The target is a bacterial 4Fe-4S ferredoxin iron-sulfur binding domain protein. Its binding site combines helices and neighboring loops, with hydrophobic side chains lying beside charged ones. The binder is an antibody Fv.

Target sequence: MEEKVLVVKKGLCKGCEICVEFCPKDILDMKDGKVNVKNISACIQCNMCGKLCPDYAIGIRRNG

Starting design: VH: QVQLVQSGAEVKKPGASVKVSCKAFGYTSTSKFSHWVRQAPGQGLEWVGWIALKVGDTRYAQKFQGRVTMTRDTSISTAYMELSRLRSDDTAVYYCARRYRGRRIKGYAYWGQGTMVTVSS VL: DIQMTQSPSSVSASVGDRVTIACQASQSVDDNLNWYQQRPGKAPQLLIYKASNLHSGVPSRFSGSGSGTDFTLTINSLQPEDFATYYCQQSFTLSFTFGGGTKLEIK

A model of the two together, with the target as the first chain:
């Protein structure tokens, strides 16, 4: 089974808040001006955040 | 206490452009995304797009892609929607709207009063 | 894009009636479904968010239910001020879409 994970690269995040605004499960917030995952267990791996992030700072990736 | 105030009604000829403004007052609890929704006379609501006010990024409904441009001026708390190459079926009331910030409230809790745009020859 | 279908397009009812309005999405929107009321000549107002949560200041005679593709707005004990058009809206995707509306008229 190939695992998918939510990856956050805070160093690339410029704090636009787009992914936070549109997460359908509300699992993201802002901490210290960067995106933060507050409830990973509720993630449905839809990759909305990855599709939206102009800086490629967050998204669903295949583990491996 | 949150108020979105839009610019006044506009009458345009086909082929022209229109730019509608939406100024926000008392908005500490709103999201920093301005949405635009239009309503043709006697018709339903139609989503046009949104702008991320912090960074200026936009997303538009497909039918408006290439004709709509959303901008903002954060120094005066104002969002803009410009629609070009107007045609008679663009006649509508145009609303700005915002969601509540930082809460699970996903609907538009705040609406402007609407701006009537009439396109006639 | 997700298509939102409302039914009925209009309904006539009397003060005190129970009215039910349906909304169907072309694919699942989970619970990301909102309801709005629009009185003639006014901007829409949020009634219900996330399928079943009553927005602040909305009378308790309004309720919402459903998840996935099928949603219902119910008005118990209809009041004169409830004559308006009601819209559903999905907020699950980036391209928010509205239902066609349901006009509620007094008999």
């Amino acid at each position: 089974m190939e695992e998918k994970v939510l990856v956050v690269k805070k160093g690339l995040c410029k704090g636009c808040e787009i992914c936070v605004e549109f997460c359908p499960k509300d699992i993201l917030d802002m901490k210290d001006g960067k995106v933060n995952v507050k409830n990973i267990s509720a993630c449905i791996q839809c990759n909305m955040c990855g599709k939206l992030c102009p800086d490629y700072a967050i998204g669903i990736r295949r583990n491996g | 206490q949150v108020q979105l105030v839009q610019s006044g009604a506009e009458v345009k000829k086909p082929g022209a452009s229109v730019k509608v403004s939406c100024k926000a007052f008392g908005y500490t609890s709103t999201s920093k995304f301005s949405h635009w929704v239009r309503q043709a006379p006697g018709q339903g609501l139609e989503w046009v797009g949104w702008i991320a006010l912090k960074v200026g990024d936009t997303r538009y409904a497909q039918k408006f892609q290439g004709r709509v441009t959303m901008t903002r001026d954060t120094s005066i708390s104002t969002a803009y929607m410009e629609l070009s190459r107007l045609r008679s079926d663009d006649t509508a009331v145009y609303y700005c709207a915002r969601r509540y910030r930082g809460r699970r409230i996903k609907g538009y809790a705040y609406w402007g009063q609407g701006t009537m745009v009439t396109v006639s020859s | 894009d997700i298509q939102m279908t409302q039914s009925p397009s209009s309904v006539s009812a009397s003060v005190g009636d129970r009215v039910t309005i349906a909304c169907q999405a072309s694919q699942s929107v989970d619970d990301n479904l909102n309801w709005y009321q629009q009185r003639p000549g006014k901007a829409p107002q949020l009634l219900i968010y996330k399928a079943s949560n009553l927005h602040s200041g909305v009378p308790s005679r309004f309720s919402g239910s459903g998840s996935g593709t099928d949603f219902t707005l119910t008005i118990n004990s209809l009041q004169p001020e409830d004559f308006a058009t009601y819209y559903c809206q999905q907020s699950f995707t980036l391209s928010f879409t509205f239902g066609g509306g349901t006009k509620l008229e007094i008999k």

All structures and binding effects described here are computed, not measured. Numbering is sequential along each chain. Binder residues are marked heavy or light, and unmarked residues belong to the target. Each mutant is made from and compared with the current lead, initially the starting design.

## Mutant 1

Heavy Lys32Pro + Ala52Asn replaces a lysine with no stable contact and an alanine resting against the target's Ile18. The mutant is predicted to outperform the starting design and becomes the current lead. The proline packs against Glu17, and the asparagine hydrogen-bonds to the Cys16 backbone. Either addition could outweigh the packing lost elsewhere on Ile18 and Ile44.

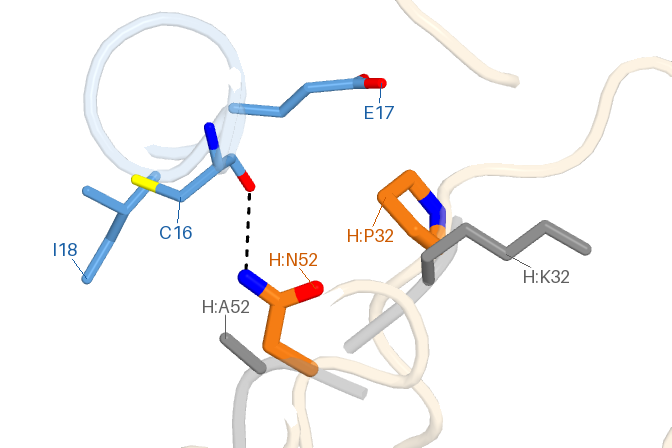
Heavy Ala52Asn + Lys32Pro is shown with old side chains gray, new ones orange, and target Cys16, Glu17 and Ile18 blue. These views use one predicted model apiece and draw its polar contacts as dashes; the discussion ignores those that don't recur across predictions.

## Mutant 2

Heavy Arg103Thr + light Asp31Asn + light Phe92Leu changes residues that respectively graze Asp26, graze Pro24 and pack against Pro24. Predicted binding holds steady, and the current lead stays. The threonine still grazes Asp26, while both light positions lose contact, suggesting that their hold on Pro24 contributes little.

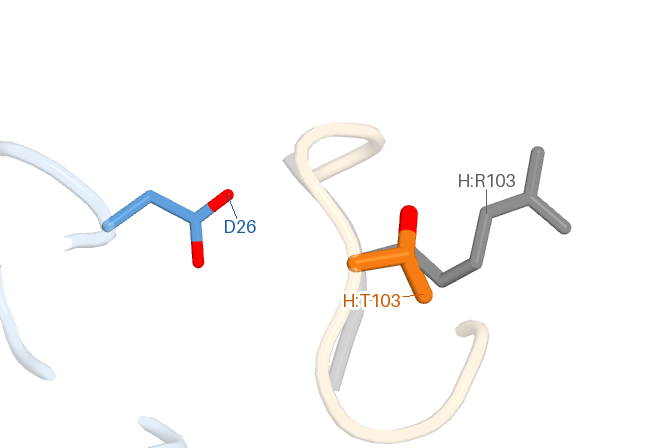
Heavy Arg103Thr is shown with target Asp26.

## Mutant 3

Heavy Ser31Asp + light Leu94Phe replaces a serine hydrogen-bonded to Glu21 and a leucine lying against Phe22, Met48 and Leu52. The pair pushes predicted binding downward and is dropped. The aspartate brings negative charge close to Glu21, and the phenylalanine loses Met48. Repulsion in place of a hydrogen bond is the likelier cause, although neither mutation is isolated.

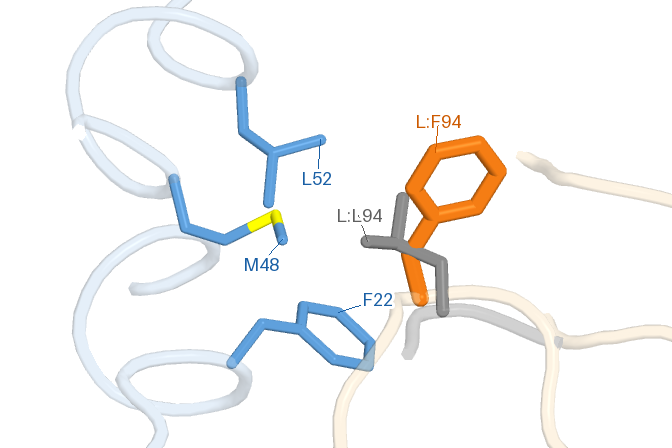
Light Leu94Phe is shown with target Phe22, Met48 and Leu52.

## Mutant 4

Heavy Trp50Leu + light Thr93His alters a tryptophan packed against Phe22 and a threonine that only brushes it. On this prediction, binding would be about the same, so the current lead stays. The leucine still reaches Phe22, and the histidine meets Met48. A smaller hydrophobic residue may suffice, or the two effects may cancel.

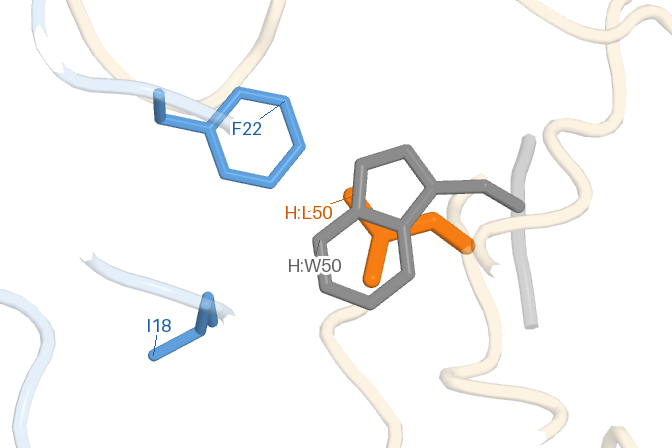
Heavy Trp50Leu is shown with target Ile18 and Phe22.

## Mutant 5

Heavy Pro32Asp + Val55Ile + Arg99Leu replaces the proline against Glu17, a valine against Cys16, and an arginine that holds Glu21 through packing, a salt bridge and a backbone hydrogen bond. Grafting these onto the current lead greatly loosens its predicted grip, and they are discarded. The isoleucine keeps Cys16, but the leucine scarcely reaches Glu21 and the aspartate sits near Glu17. Removing positive charge and adding negative charge probably both suit these glutamates poorly.

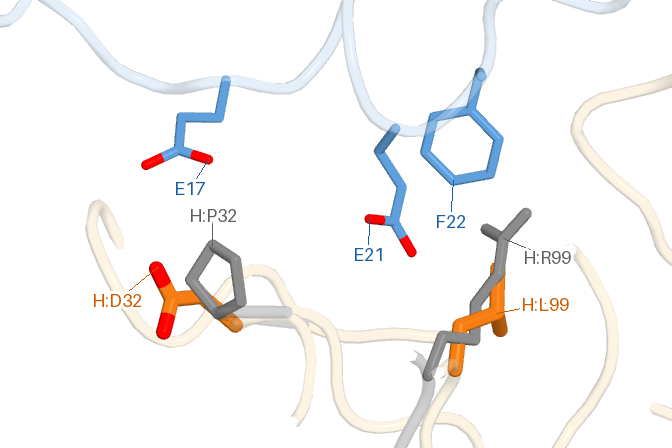
Heavy Arg99Leu + Pro32Asp is shown with target Glu17, Glu21 and Phe22.

## Mutant 6

Light Thr93Gly + Leu94Asp changes the threonine brushing Phe22 and the leucine against Phe22, Met48 and Leu52. By the model's reckoning, this is a stronger binder, and it becomes the current lead. The aspartate retains Phe22 and Leu52, while the glycine skims Phe22 and Met48. Elsewhere, heavy Asp57 gains packing against Ile18 and light Asn32 against Pro24, while heavy Pro32 leaves Glu17. The interface may settle differently, but the contacts do not clearly explain the gain.

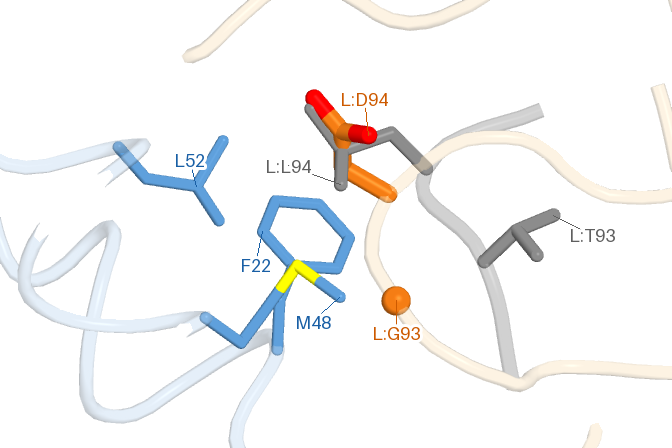
Light Leu94Asp + Thr93Gly is shown with target Phe22, Met48 and Leu52.

## Mutant 7

Heavy Phe33Leu + light Gly93Leu replaces a ring nestled among Glu17, Ile18, Glu21 and Phe22, and the glycine skimming Phe22 and Met48. The mutant is predicted to underperform the current lead by a wide margin and is dropped. Heavy Leu33 loses Glu17, light Leu93 presses against Met48, and heavy Lys106 loses its hydrogen bond to the Cys23 backbone. Losing the broad ring may impair the fit, as may adding bulk in place of glycine.

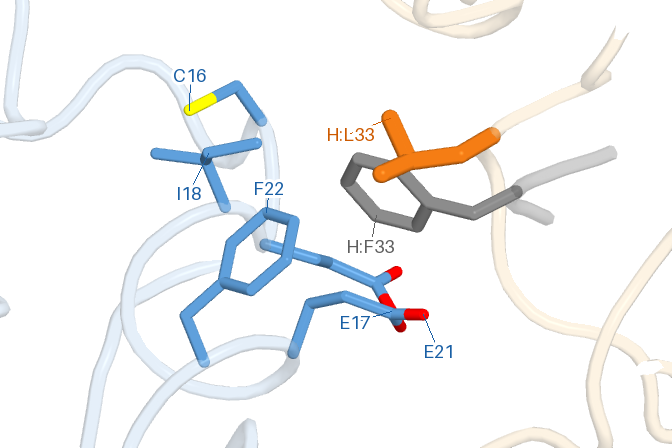
Heavy Phe33Leu is shown with target Cys16, Glu17, Ile18, Glu21 and Phe22.

## Mutant 8

Heavy Phe33Asp + light Asp30Pro + light Asn32Glu changes the same ring, an aspartate salt-bridged to Lys25, and an asparagine that packs against Pro24 and hydrogen-bonds to its backbone. Predicted binding worsens sharply, and the current lead stays. The mutant cannot be placed reliably on the target, so its contacts are unknown. A carboxylate among hydrophobic and acidic residues at heavy position 33 is one plausible cause.

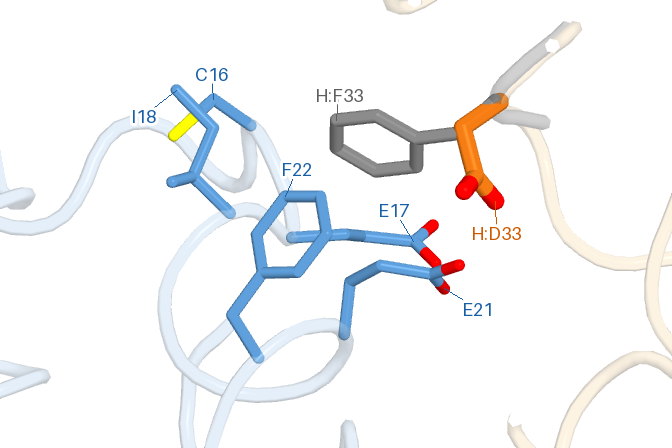
Heavy Phe33Asp, laid onto the earlier design's pose, is shown with target Cys16, Glu17, Ile18, Glu21 and Phe22.

## Mutant 9

Heavy Asp57Gly + light Asp30Asn replaces one aspartate lying against Ile18 and another paired with Lys25. Predicted binding hardly moves, and neither mutation is kept. Both contacts disappear, while heavy Trp50 picks up Ile18. The tryptophan may compensate, and the Lys25 salt bridge appears dispensable.

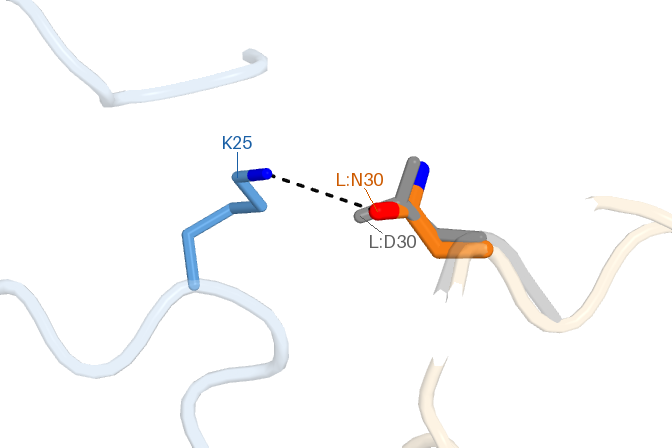
Light Asp30Asn is shown with target Lys25.

## Mutant 10

Heavy Arg103Lys + light Asp31Glu preserves both charges. In the current lead, the arginine forms salt bridges with Glu17 and Glu21 and packs against Val20 and Glu21, while the aspartate grazes Pro24. On this prediction, binding would be little different, so the current lead stays. Neither new side chain holds a stable contact, suggesting that the arginine's interactions are worth less than they appear.

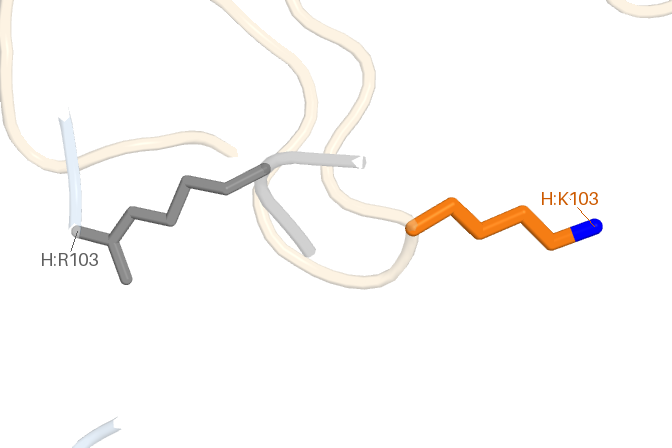
Heavy Arg103Lys is shown with the old binder laid onto the new pose and no target residue near enough to draw.

## Mutant 11

Heavy Gly102Asp + heavy Lys106Arg + light Phe96Ser changes a glycine without stable contacts, a lysine bonded to Asp26 and the Cys23 backbone, and a phenylalanine against Phe22. Grafting them on improves the predicted grip, and this mutant becomes the current lead. The arginine keeps both bonds and adds packing against Asp26, while the aspartate and serine make no lasting contact. Heavy His35 gains a hydrogen bond to Glu21 and packing against Phe22. The broader arginine head group or the histidine's new contacts could account for the gain.

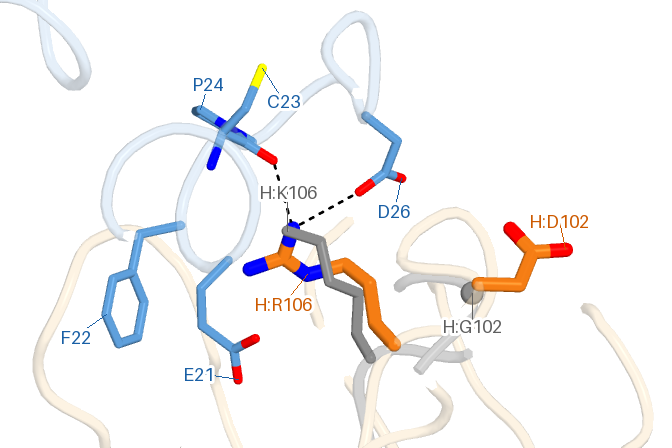
Heavy Lys106Arg + Gly102Asp is shown with target Glu21, Phe22, Cys23, Pro24 and Asp26.

## Mutant 12

Heavy Pro32Ala + His35Asn + Arg103Ile replaces the proline, now back against Glu17, the histidine on Glu21 and Phe22, and the arginine contacting Glu17, Val20 and Glu21. The model rates this a far weaker binder, and it is discarded. The alanine and asparagine lose contact, while the isoleucine lies against Val20 and Asp26 without salt bridges. Since mutant 10 tolerates losing those bridges, the proline and histidine changes may matter more, though the lost positive charge could contribute.

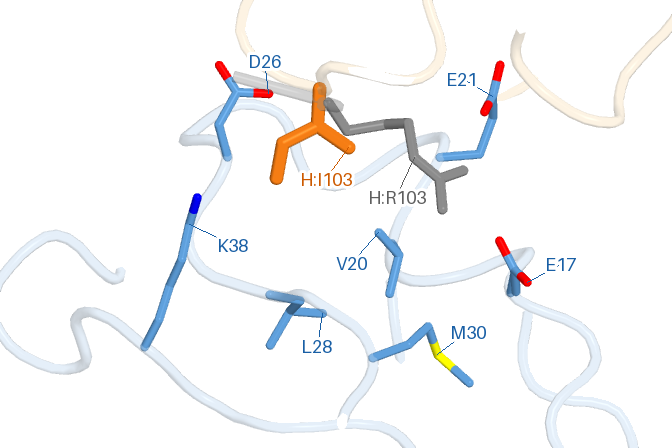
Heavy Arg103Ile is shown with target Glu17, Val20, Glu21, Asp26, Leu28, Met30 and Lys38.

## Mutant 13

Heavy Arg103Gly + Arg106Lys changes the arginine bridging Glu17 and Glu21 and the one holding Cys23 and Asp26. The pair moves predicted binding downward and is dropped. The glycine merely brushes Asp26, and the lysine bonds to the Glu21 and Cys23 backbones. Asp26 loses its salt bridges to heavy position 106 and light Lys50, and now lies near heavy Asp102. Poorer charge pairing probably contributes, reflecting the combination, since lysine reaches Asp26 in earlier designs.

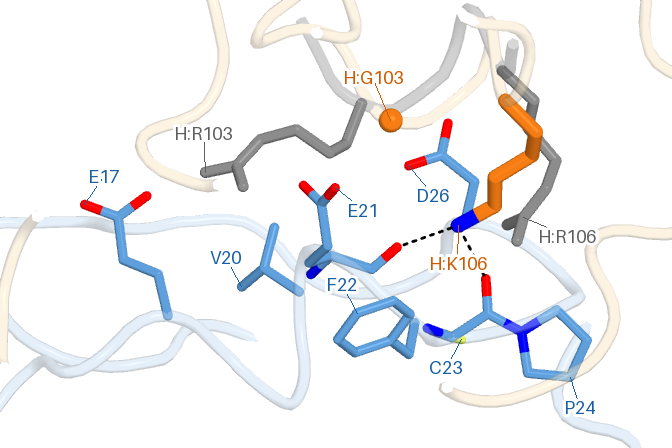
Heavy Arg106Lys + Arg103Gly is shown with target Glu17, Val20, Glu21, Phe22, Cys23, Pro24 and Asp26.

## Mutant 14

Heavy Lys54His + light Asp31Tyr + light Phe92Leu replaces a lysine bonded to Glu17 and the Gly15 backbone, an aspartate grazing Pro24, and a phenylalanine packed against Pro24. Predicted binding worsens, so the current lead stays. The histidine keeps the backbone bond and packing against Glu17 but lacks the salt bridge. The tyrosine makes no stable contact, the leucine skims Phe22 and Pro24, and light Asn32 releases Pro24. Because mutant 2 tolerates light Phe92Leu, the other two mutations are likelier causes.

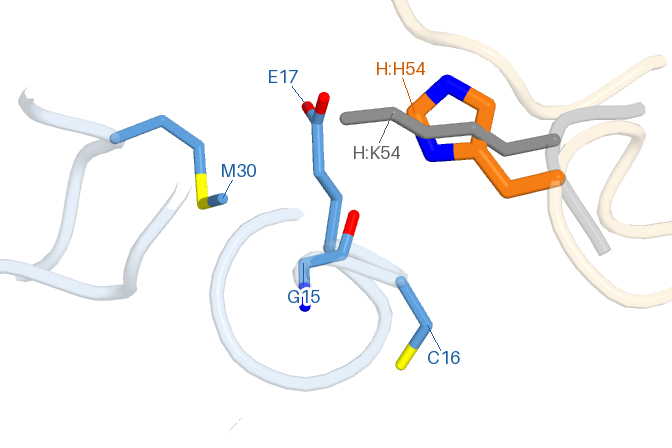
Heavy Lys54His is shown with target Gly15, Cys16, Glu17 and Met30.

## Mutant 15

Heavy Val55Ser + light Asn53Ser changes the valine against Cys16 and an asparagine with no lasting contact. The mutant is predicted to perform like the current lead and is not kept. Heavy Ser55 only grazes Cys16, and light Ser53 remains unengaged, suggesting that the valine's packing adds little.

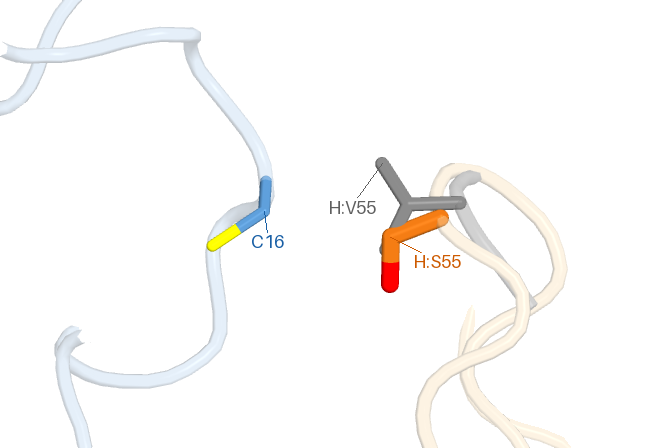
Heavy Val55Ser is shown with target Cys16.

## The final design

Mutant 11 is the best design overall, with a confidently modelled interface and far better predicted binding than the start. It carries heavy Lys32Pro + Ala52Asn + Gly102Asp + Lys106Arg and light Thr93Gly + Leu94Asp + Phe96Ser.

Final sequence: VH: QVQLVQSGAEVKKPGASVKVSCKAFGYTSTSPFSHWVRQAPGQGLEWVGWINLKVGDTRYAQKFQGRVTMTRDTSISTAYMELSRLRSDDTAVYYCARRYRDRRIRGYAYWGQGTMVTVSS VL: DIQMTQSPSSVSASVGDRVTIACQASQSVDDNLNWYQQRPGKAPQLLIYKASNLHSGVPSRFSGSGSGTDFTLTINSLQPEDFATYYCQQSFGDSSTFGGGTKLEIK

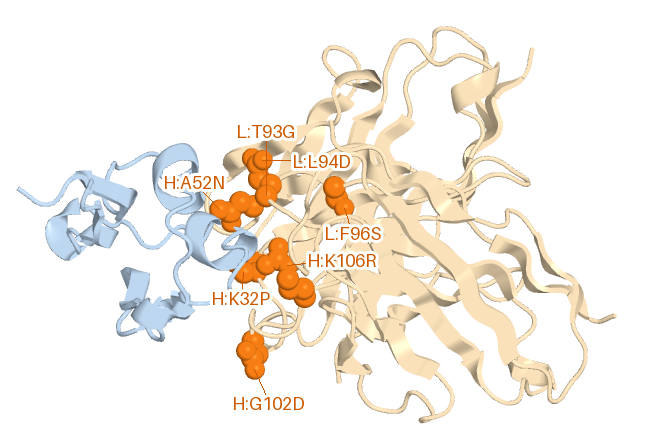
The final complex is shown with the target pale blue, the binder pale orange, and side chains that differ from the start as orange spheres.

The predictions favor a hydrophobic center bordered by positive charges and hydrogen-bond donors, although grouped mutations leave each position's share uncertain. At the center, they favor aromatic heavy Phe33 over the target's Ile18 and Phe22, supported by a hydrophobic residue at heavy position 50 and by heavy His35 reaching Glu21 and Phe22. Around it, heavy Lys54, Arg99 and Arg106 meet Glu17, Glu21 and Asp26 respectively, and each also hydrogen-bonds to the target backbone. Heavy Pro32 with Asn52, and light Gly93 with Asp94, are favored as pairs.

Contacts from heavy positions 55 and 57 and light positions 30 and 92 appear more expendable, and heavy position 103 accepts lysine. The predictions disfavor combinations that put acidic residues at heavy positions 31 to 33, remove the ring of heavy Phe33 or His35, or strip positive partners from the target's acidic side chains.